The binder covers a patch of helices, loops and a little strand on an excisionase-family DNA binding domain-containing protein from Chryseobacterium. This surface mixes acidic side chains with arginine, aromatic rings and exposed backbone.

The target sequence is: MKNILILEITKQELLQELRDTIVKEIKLLLEDTDRNKKTLLTRKEVCELLDISESTLNRWTKDGRLVTHNKGNRVYYKRSDVEDF

The binder, a nanobody, starts as: QLQLVESGGGLVQAGGSMRLSCAASGTLPINAWGWHRQAPGKQRELVARIGDRSIYYDDSVKGRFTISRDNTKNTVYLQMNSLKVEDTAVYYCAAFVRLPGGGENGAKTYWGQGTQVTVSS

Numbering runs sequentially along each chain, without an antibody scheme. The binder's CDR2 faces target D81, E83 and D84, while its CDR3 reaches from target S53 and T56 across D63, G64 and R65 to F85. Every structure and binding outcome here is computed, and none is measured. Each mutant is built from and compared with the working design, the best so far.

Binder V97, in CDR3, hydrogen-bonds through its backbone to target R65. Should V97→W go into an affinity-maturation round?

Prediction: No; it seems to undermine binding. The mutant has no reliable pose, so its contacts cannot explain the loss. Tryptophan may be too bulky for this part of the loop.

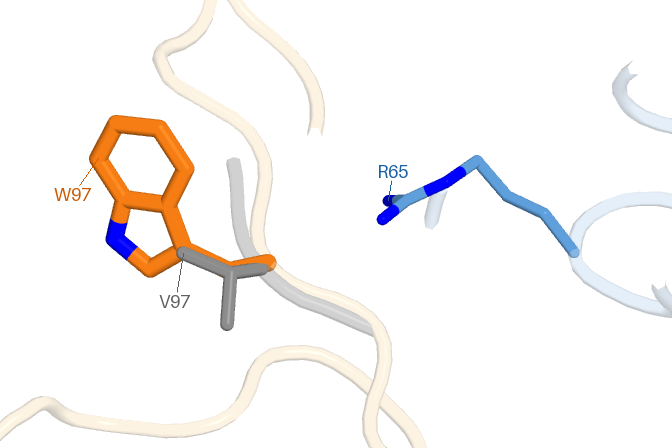
V97→W is overlaid on the earlier pose beside target R65, with the old side chain gray, the new one orange and the target blue. Throughout, dashed lines are the polar contacts of just the one model drawn; the text goes by what most predictions agree on, which may be fewer bonds.

Binder G103 only grazes target L50, D51, I52 and W60. Could G103→V, together with V97→M at the backbone contact with target R65, cost the binder some grip?

Prediction: Yes, the grip loosens. The placement is uncertain, and neither swap can be blamed alone. Glycine may permit a turn that valine resists.

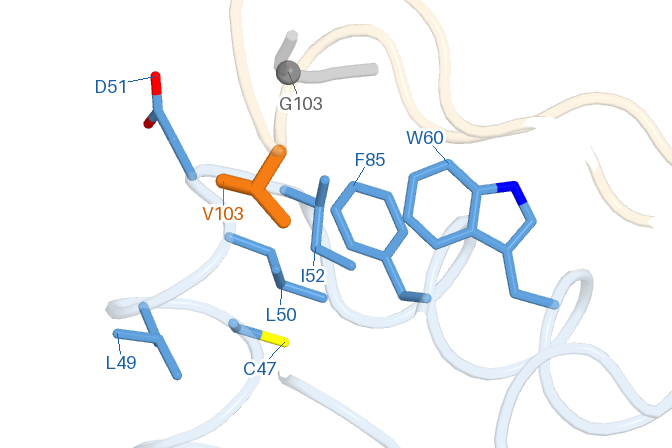
G103→V is overlaid on the earlier pose near target L50, D51, I52 and W60.

Binder F96, also in CDR3, rests against target D63, G64 and R65. If the F96→M mutant were made, would it lose grip?

Prediction: Yes, its grip would loosen. No dependable pose emerges, but a flexible methionine plausibly covers this stretch less well than a flat ring.

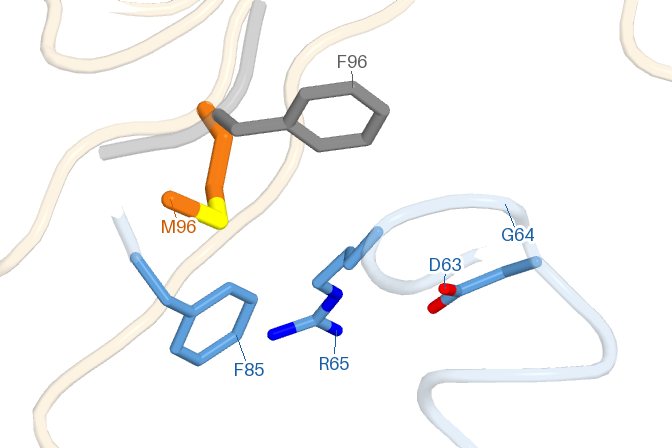
F96→M is shown with target D63, G64, R65 and F85.

What is your best estimate for F96→T, which replaces that same ring over target D63 to R65: does it strengthen, weaken or preserve binding?

Prediction: It weakens binding, by this estimate. The new contacts are unresolved. With both methionine and the small, polar threonine falling short, the position seems to prefer an aromatic ring.

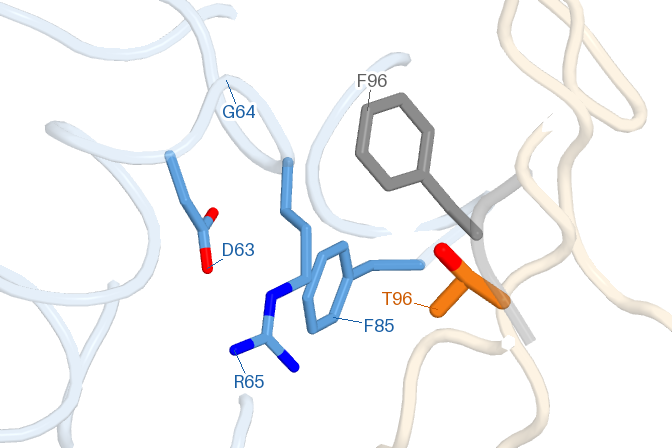
F96→T is shown with target D63, G64, R65 and F85.

Binder A32, in CDR1, brushes target D84, and binder R49, in CDR2, hydrogen-bonds to the backbone of target R65. Do A32→N and R49→Y tighten or loosen the modelled complex?

Prediction: They loosen it. The binder cannot be placed reliably. Losing arginine near an acidic patch could hurt, though the asparagine may contribute too.

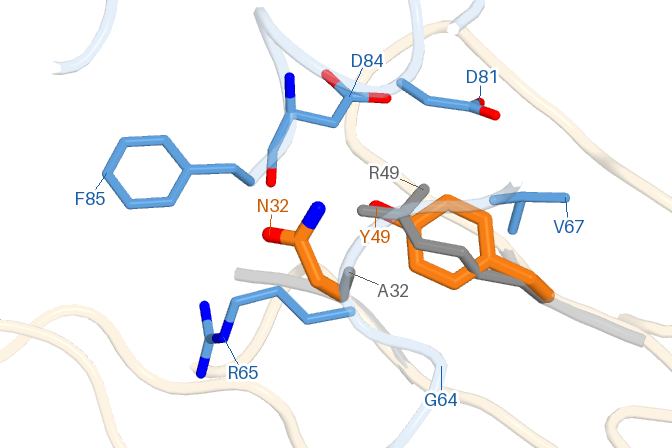
R49→Y and A32→N are overlaid on the earlier pose near target G64, R65, D81 and D84.

Binder Y56 leans on target V67, while binder E104 touches target I52 and hydrogen-bonds to S53 and T56. Do Y56→Q and E104→S improve complementarity?

Prediction: No, binding worsens. Without a trustworthy pose, the cause stays open: glutamine gives up an aromatic face, and serine lacks the charge and reach of glutamate.

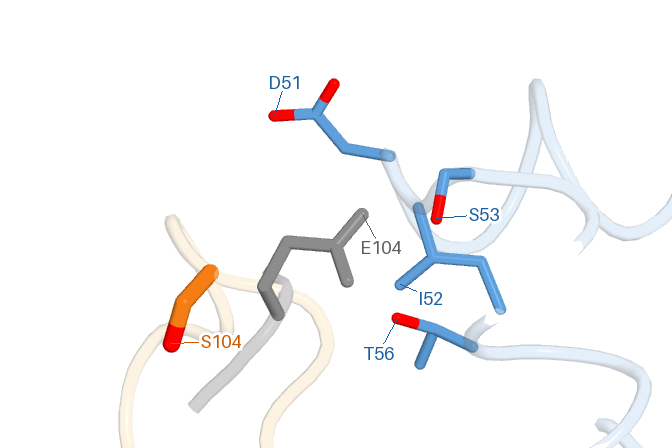
E104→S is overlaid on the earlier pose beside target D51, I52, S53 and T56.

Binder T109 sits against target D63 and hydrogen-bonds to it, and binder V97 has its backbone bond to target R65. Should V97→K and T109→N be taken into affinity maturation?

Prediction: No; together they seem to undermine binding, and the starting sequence remains the working design. No clear pose explains why, although lysine may bring unwelcome positive charge near target R65.

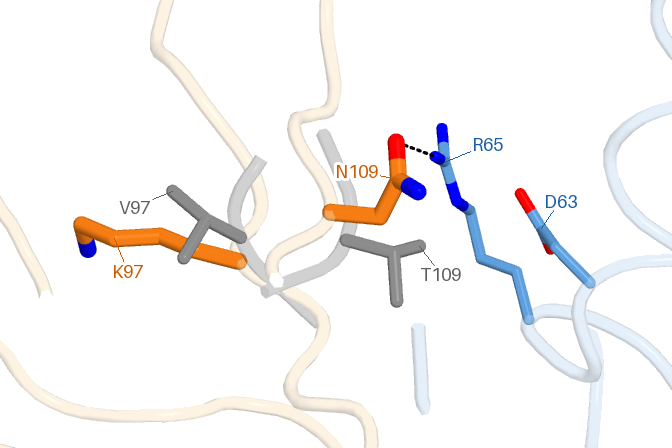
T109→N and V97→K appear with target D63 and R65.

Binder K108, in CDR3, also hydrogen-bonds through its backbone to target R65. Could K108→E cost the binder some grip?

Prediction: No, the grip tightens greatly, and this mutant becomes the working design. E108 keeps the same backbone bond. Elsewhere, binder T109 gains a hydrogen bond to target R65, and binder R53 settles against target E83. The glutamate shows no salt bridge of its own, so the likely benefit is indirect: removing a positive charge near R65 may let the loop sit more comfortably.

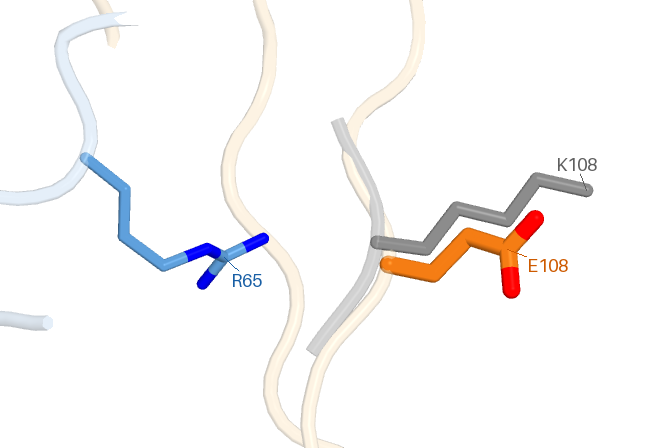
K108→E appears beside target R65.

Binder E104 contacts target I52, S53 and T56, and binder E108 holds the backbone bond to target R65. Would a mutant with E104→D and E108→M lose grip?

Prediction: No, its grip stays about the same, and neither swap is kept. D104 retains the hydrogen bonds to target S53 and T56 but loses the packing against I52 and T56. M108 preserves the backbone bond, and binder T109 gains packing against target D63. Unless the swaps offset each other, position 108 does not require a negative charge.

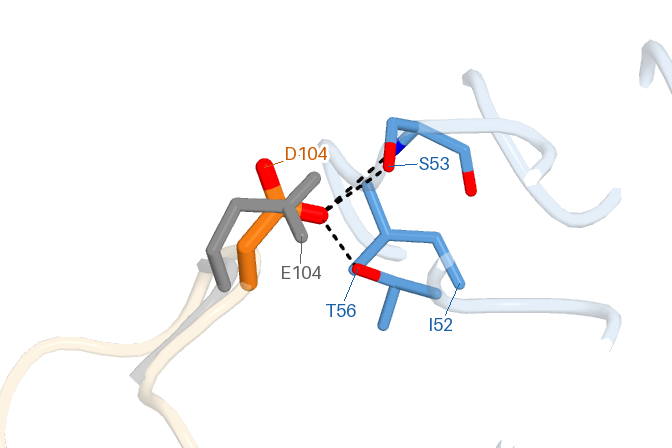
E104→D is shown by target I52, S53 and T56, with the old binder overlaid on the new pose.

Would you estimate that E108→D, shortening the residue whose backbone binds target R65, strengthens, weakens or preserves binding?

Prediction: It weakens binding, by this estimate, so E108 stays. The backbone bond persists, leaving the loss unexplained by contacts. Aspartate holds its charge closer to the main chain and may favor a different loop shape than glutamate or methionine.

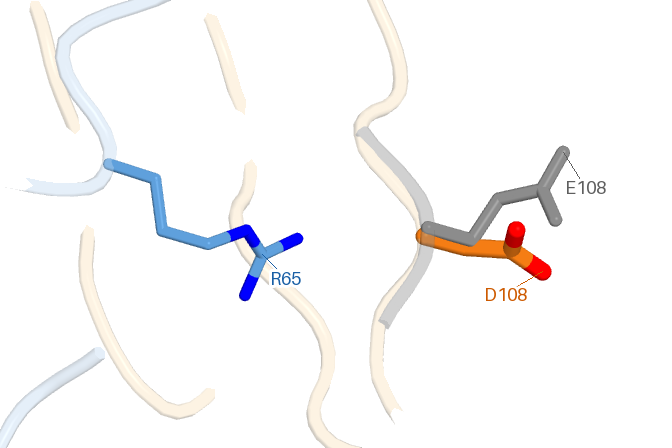
E108→D appears beside target R65.

In the working design, binder R49 hydrogen-bonds to the backbones of target G64, R65 and D84. Binder R98 bonds to the backbone of target E83 and lies against F85. Do R49→Y and R98→L tighten or loosen the modelled complex?

Prediction: They loosen it severely, leaving no credible pose. Arginine can donate several hydrogen bonds to backbone carbonyls, which neither replacement can match, but each swap's share of the loss is unknown.

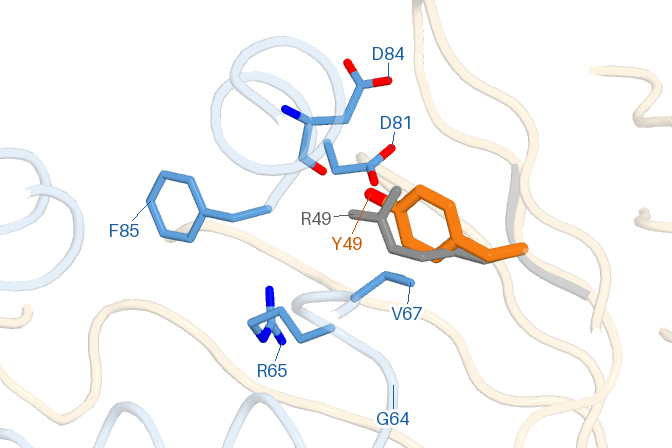
R49→Y is overlaid on the earlier pose near target G64, R65, V67 and D84.

Binder F96 covers target D63, G64 and R65, and binder E104 meets target I52, S53 and T56. Do F96→W and E104→D improve complementarity?

Prediction: No, binding worsens greatly. D104 keeps its hydrogen bonds, but W96 now touches target G64, R65 and F85, leaving D63. Binder V97 loses its backbone bond to target R65, and binder R53 loses its packing on target E83 and its salt bridge to D84. The larger ring probably displaces its neighbors, though it is not tested alone.

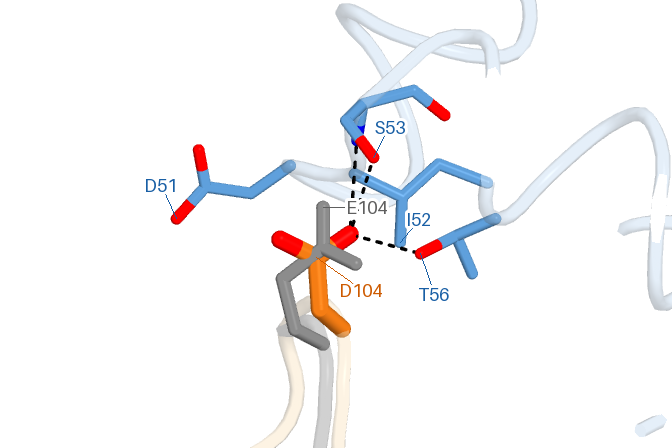
E104→D is shown with target D51, I52, S53 and T56.

Binder R53, in CDR2, forms salt bridges with target E83 and D84, along with hydrogen bonds involving the backbone. Does R53→Y belong in an affinity-maturation round?

Prediction: It is optional; binding seems about unaffected, and the working design keeps R53. Y53 lies against both acidic residues and retains its backbone bond to target D84. That packing may compensate for the lost salt bridges, which often contribute little when exposed to water.

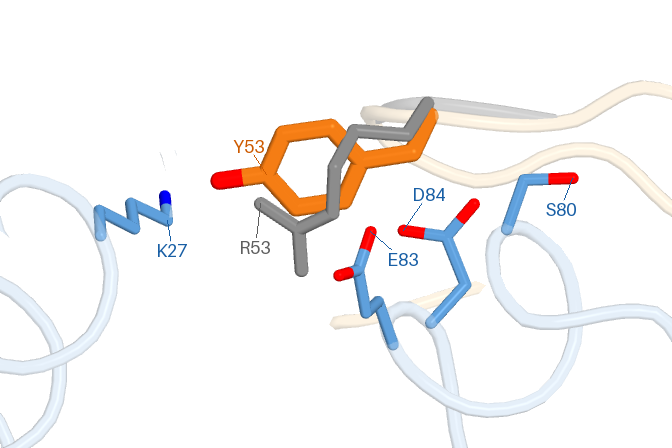
R53→Y is shown near target S80, E83 and D84, with the old binder overlaid on the new pose.

Binder R98, in CDR3, links the backbone of target E83 with a packing contact on F85. Could R98→F cost some grip?

Prediction: Yes, the grip loosens sharply. The new pose is too uncertain to interpret, but this single swap isolates the value of arginine. Phenylalanine offers packing without charge or hydrogen bonding, which apparently is not enough at the target's acidic end.

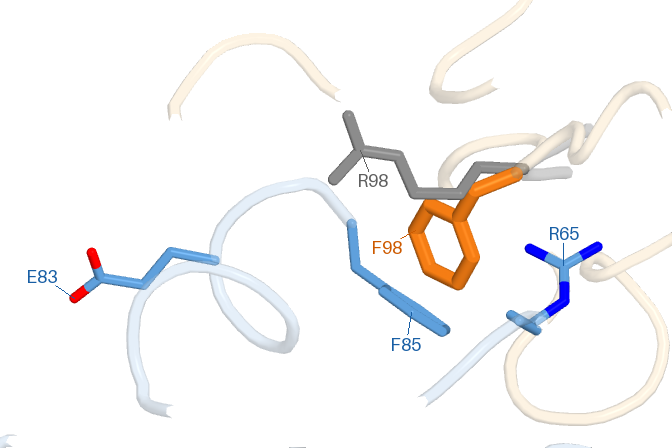
R98→F appears with target R65, E83 and F85.

Binder D52 makes a backbone hydrogen bond to target D84, with their negative charges close together, and binder E108 makes one to target R65. If D52→S and E108→L were made together, would the binder lose grip?

Prediction: Yes, its grip would loosen greatly. No convincing pose remains, even though a like-charge pairing is removed. D52 might help shape CDR2, or branched leucine might suit position 108 poorly; the pair cannot separate these explanations.

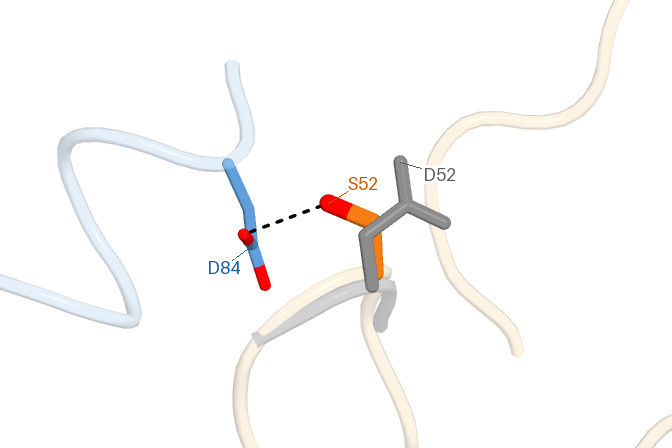
D52→S appears beside target D84.

Binder F96 still lies across target D63 to R65, and binder E104 against target I52, S53 and T56. By your estimate, do F96→Y and E104→D strengthen, weaken or preserve binding?

Prediction: They strengthen it, by this estimate, and both enter the working design. Y96 keeps the ring's contacts and adds a hydrogen bond to the backbone of target D63, while D104 holds target S53 and T56. Binder H36 and T109 gain packing against target D63, and binder R98 gains a bond to the backbone of target F85.

This mutant differs from the F96→W mutant only at position 96, so tyrosine is clearly preferred to tryptophan. Its hydroxyl plausibly explains the gain over phenylalanine too, although D104 may contribute.

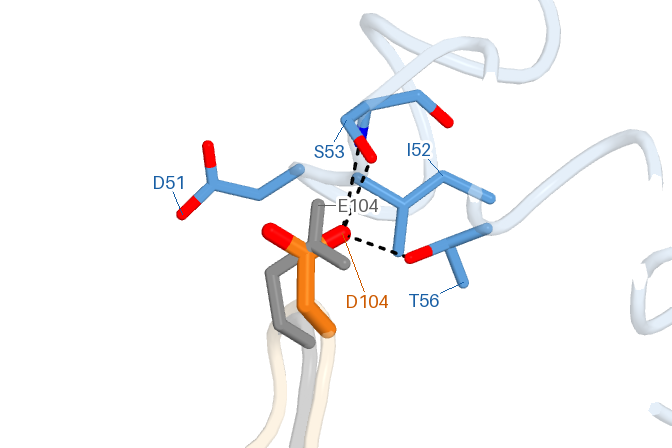
E104→D is shown with target D51, I52, S53 and T56.

Binder R49 bonds to the backbones of target G64, R65 and D84 and presses against D84, which binder G51 only skims. In the model, do R49→Y and G51→H tighten or loosen the complex?

Prediction: They loosen it greatly, and neither is kept. The pose is unresolved. Histidine may crowd the space that glycine leaves, and tyrosine probably cannot reproduce the arginine's bonds. Every mutant containing R49→Y fares worse, but each carries a second swap.

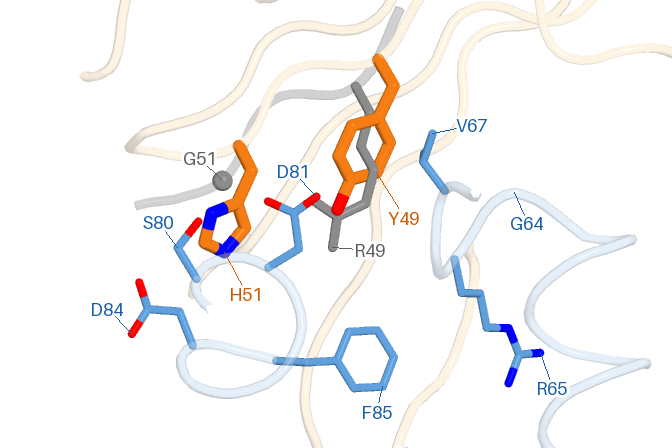
R49→Y and G51→H appear with target G64, R65, D81 and D84.

The best design overall carries F96→Y, E104→D and K108→E. It has a confidently modelled interface and is predicted to bind far better than the start.

Its sequence is: QLQLVESGGGLVQAGGSMRLSCAASGTLPINAWGWHRQAPGKQRELVARIGDRSIYYDDSVKGRFTISRDNTKNTVYLQMNSLKVEDTAVYYCAAYVRLPGGGDNGAETYWGQGTQVTVSS

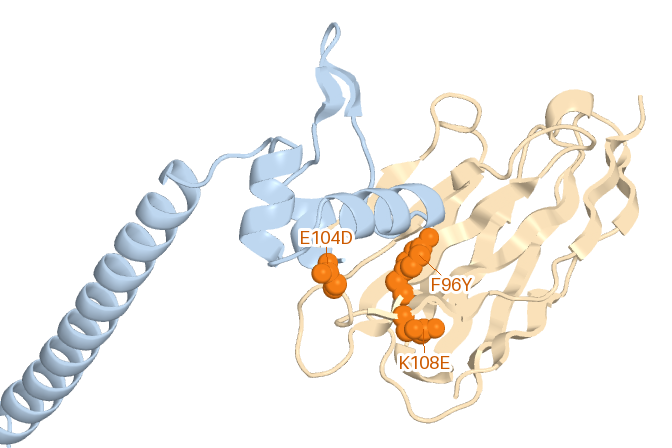
The whole final complex shows the target in pale blue and the binder in pale orange, with the side chains that differ from the start as orange spheres.

What, then, does this target want? The predictions favor a binder that surrounds target D63, G64 and R65 and hydrogen-bonds to their backbone. Binder position 96 does best with a single aromatic ring, tyrosine in the best design, supported by T109 and framework residues H36, L46 and W111. At binder 108, glutamate is favored over lysine and aspartate, and methionine appears tolerable. At binder 104, either acidic residue reaches target S53 and T56.

Toward target E83, D84 and F85, the predictions favor arginine at binder 98 and, less certainly, at 49, while position 53 accepts arginine or tyrosine. They argue against methionine, threonine and probably tryptophan at binder 96, tryptophan at 97 and phenylalanine at 98. On the weaker evidence of paired swaps, they also favor leaving binder G51, D52, Y56 and G103 as they are.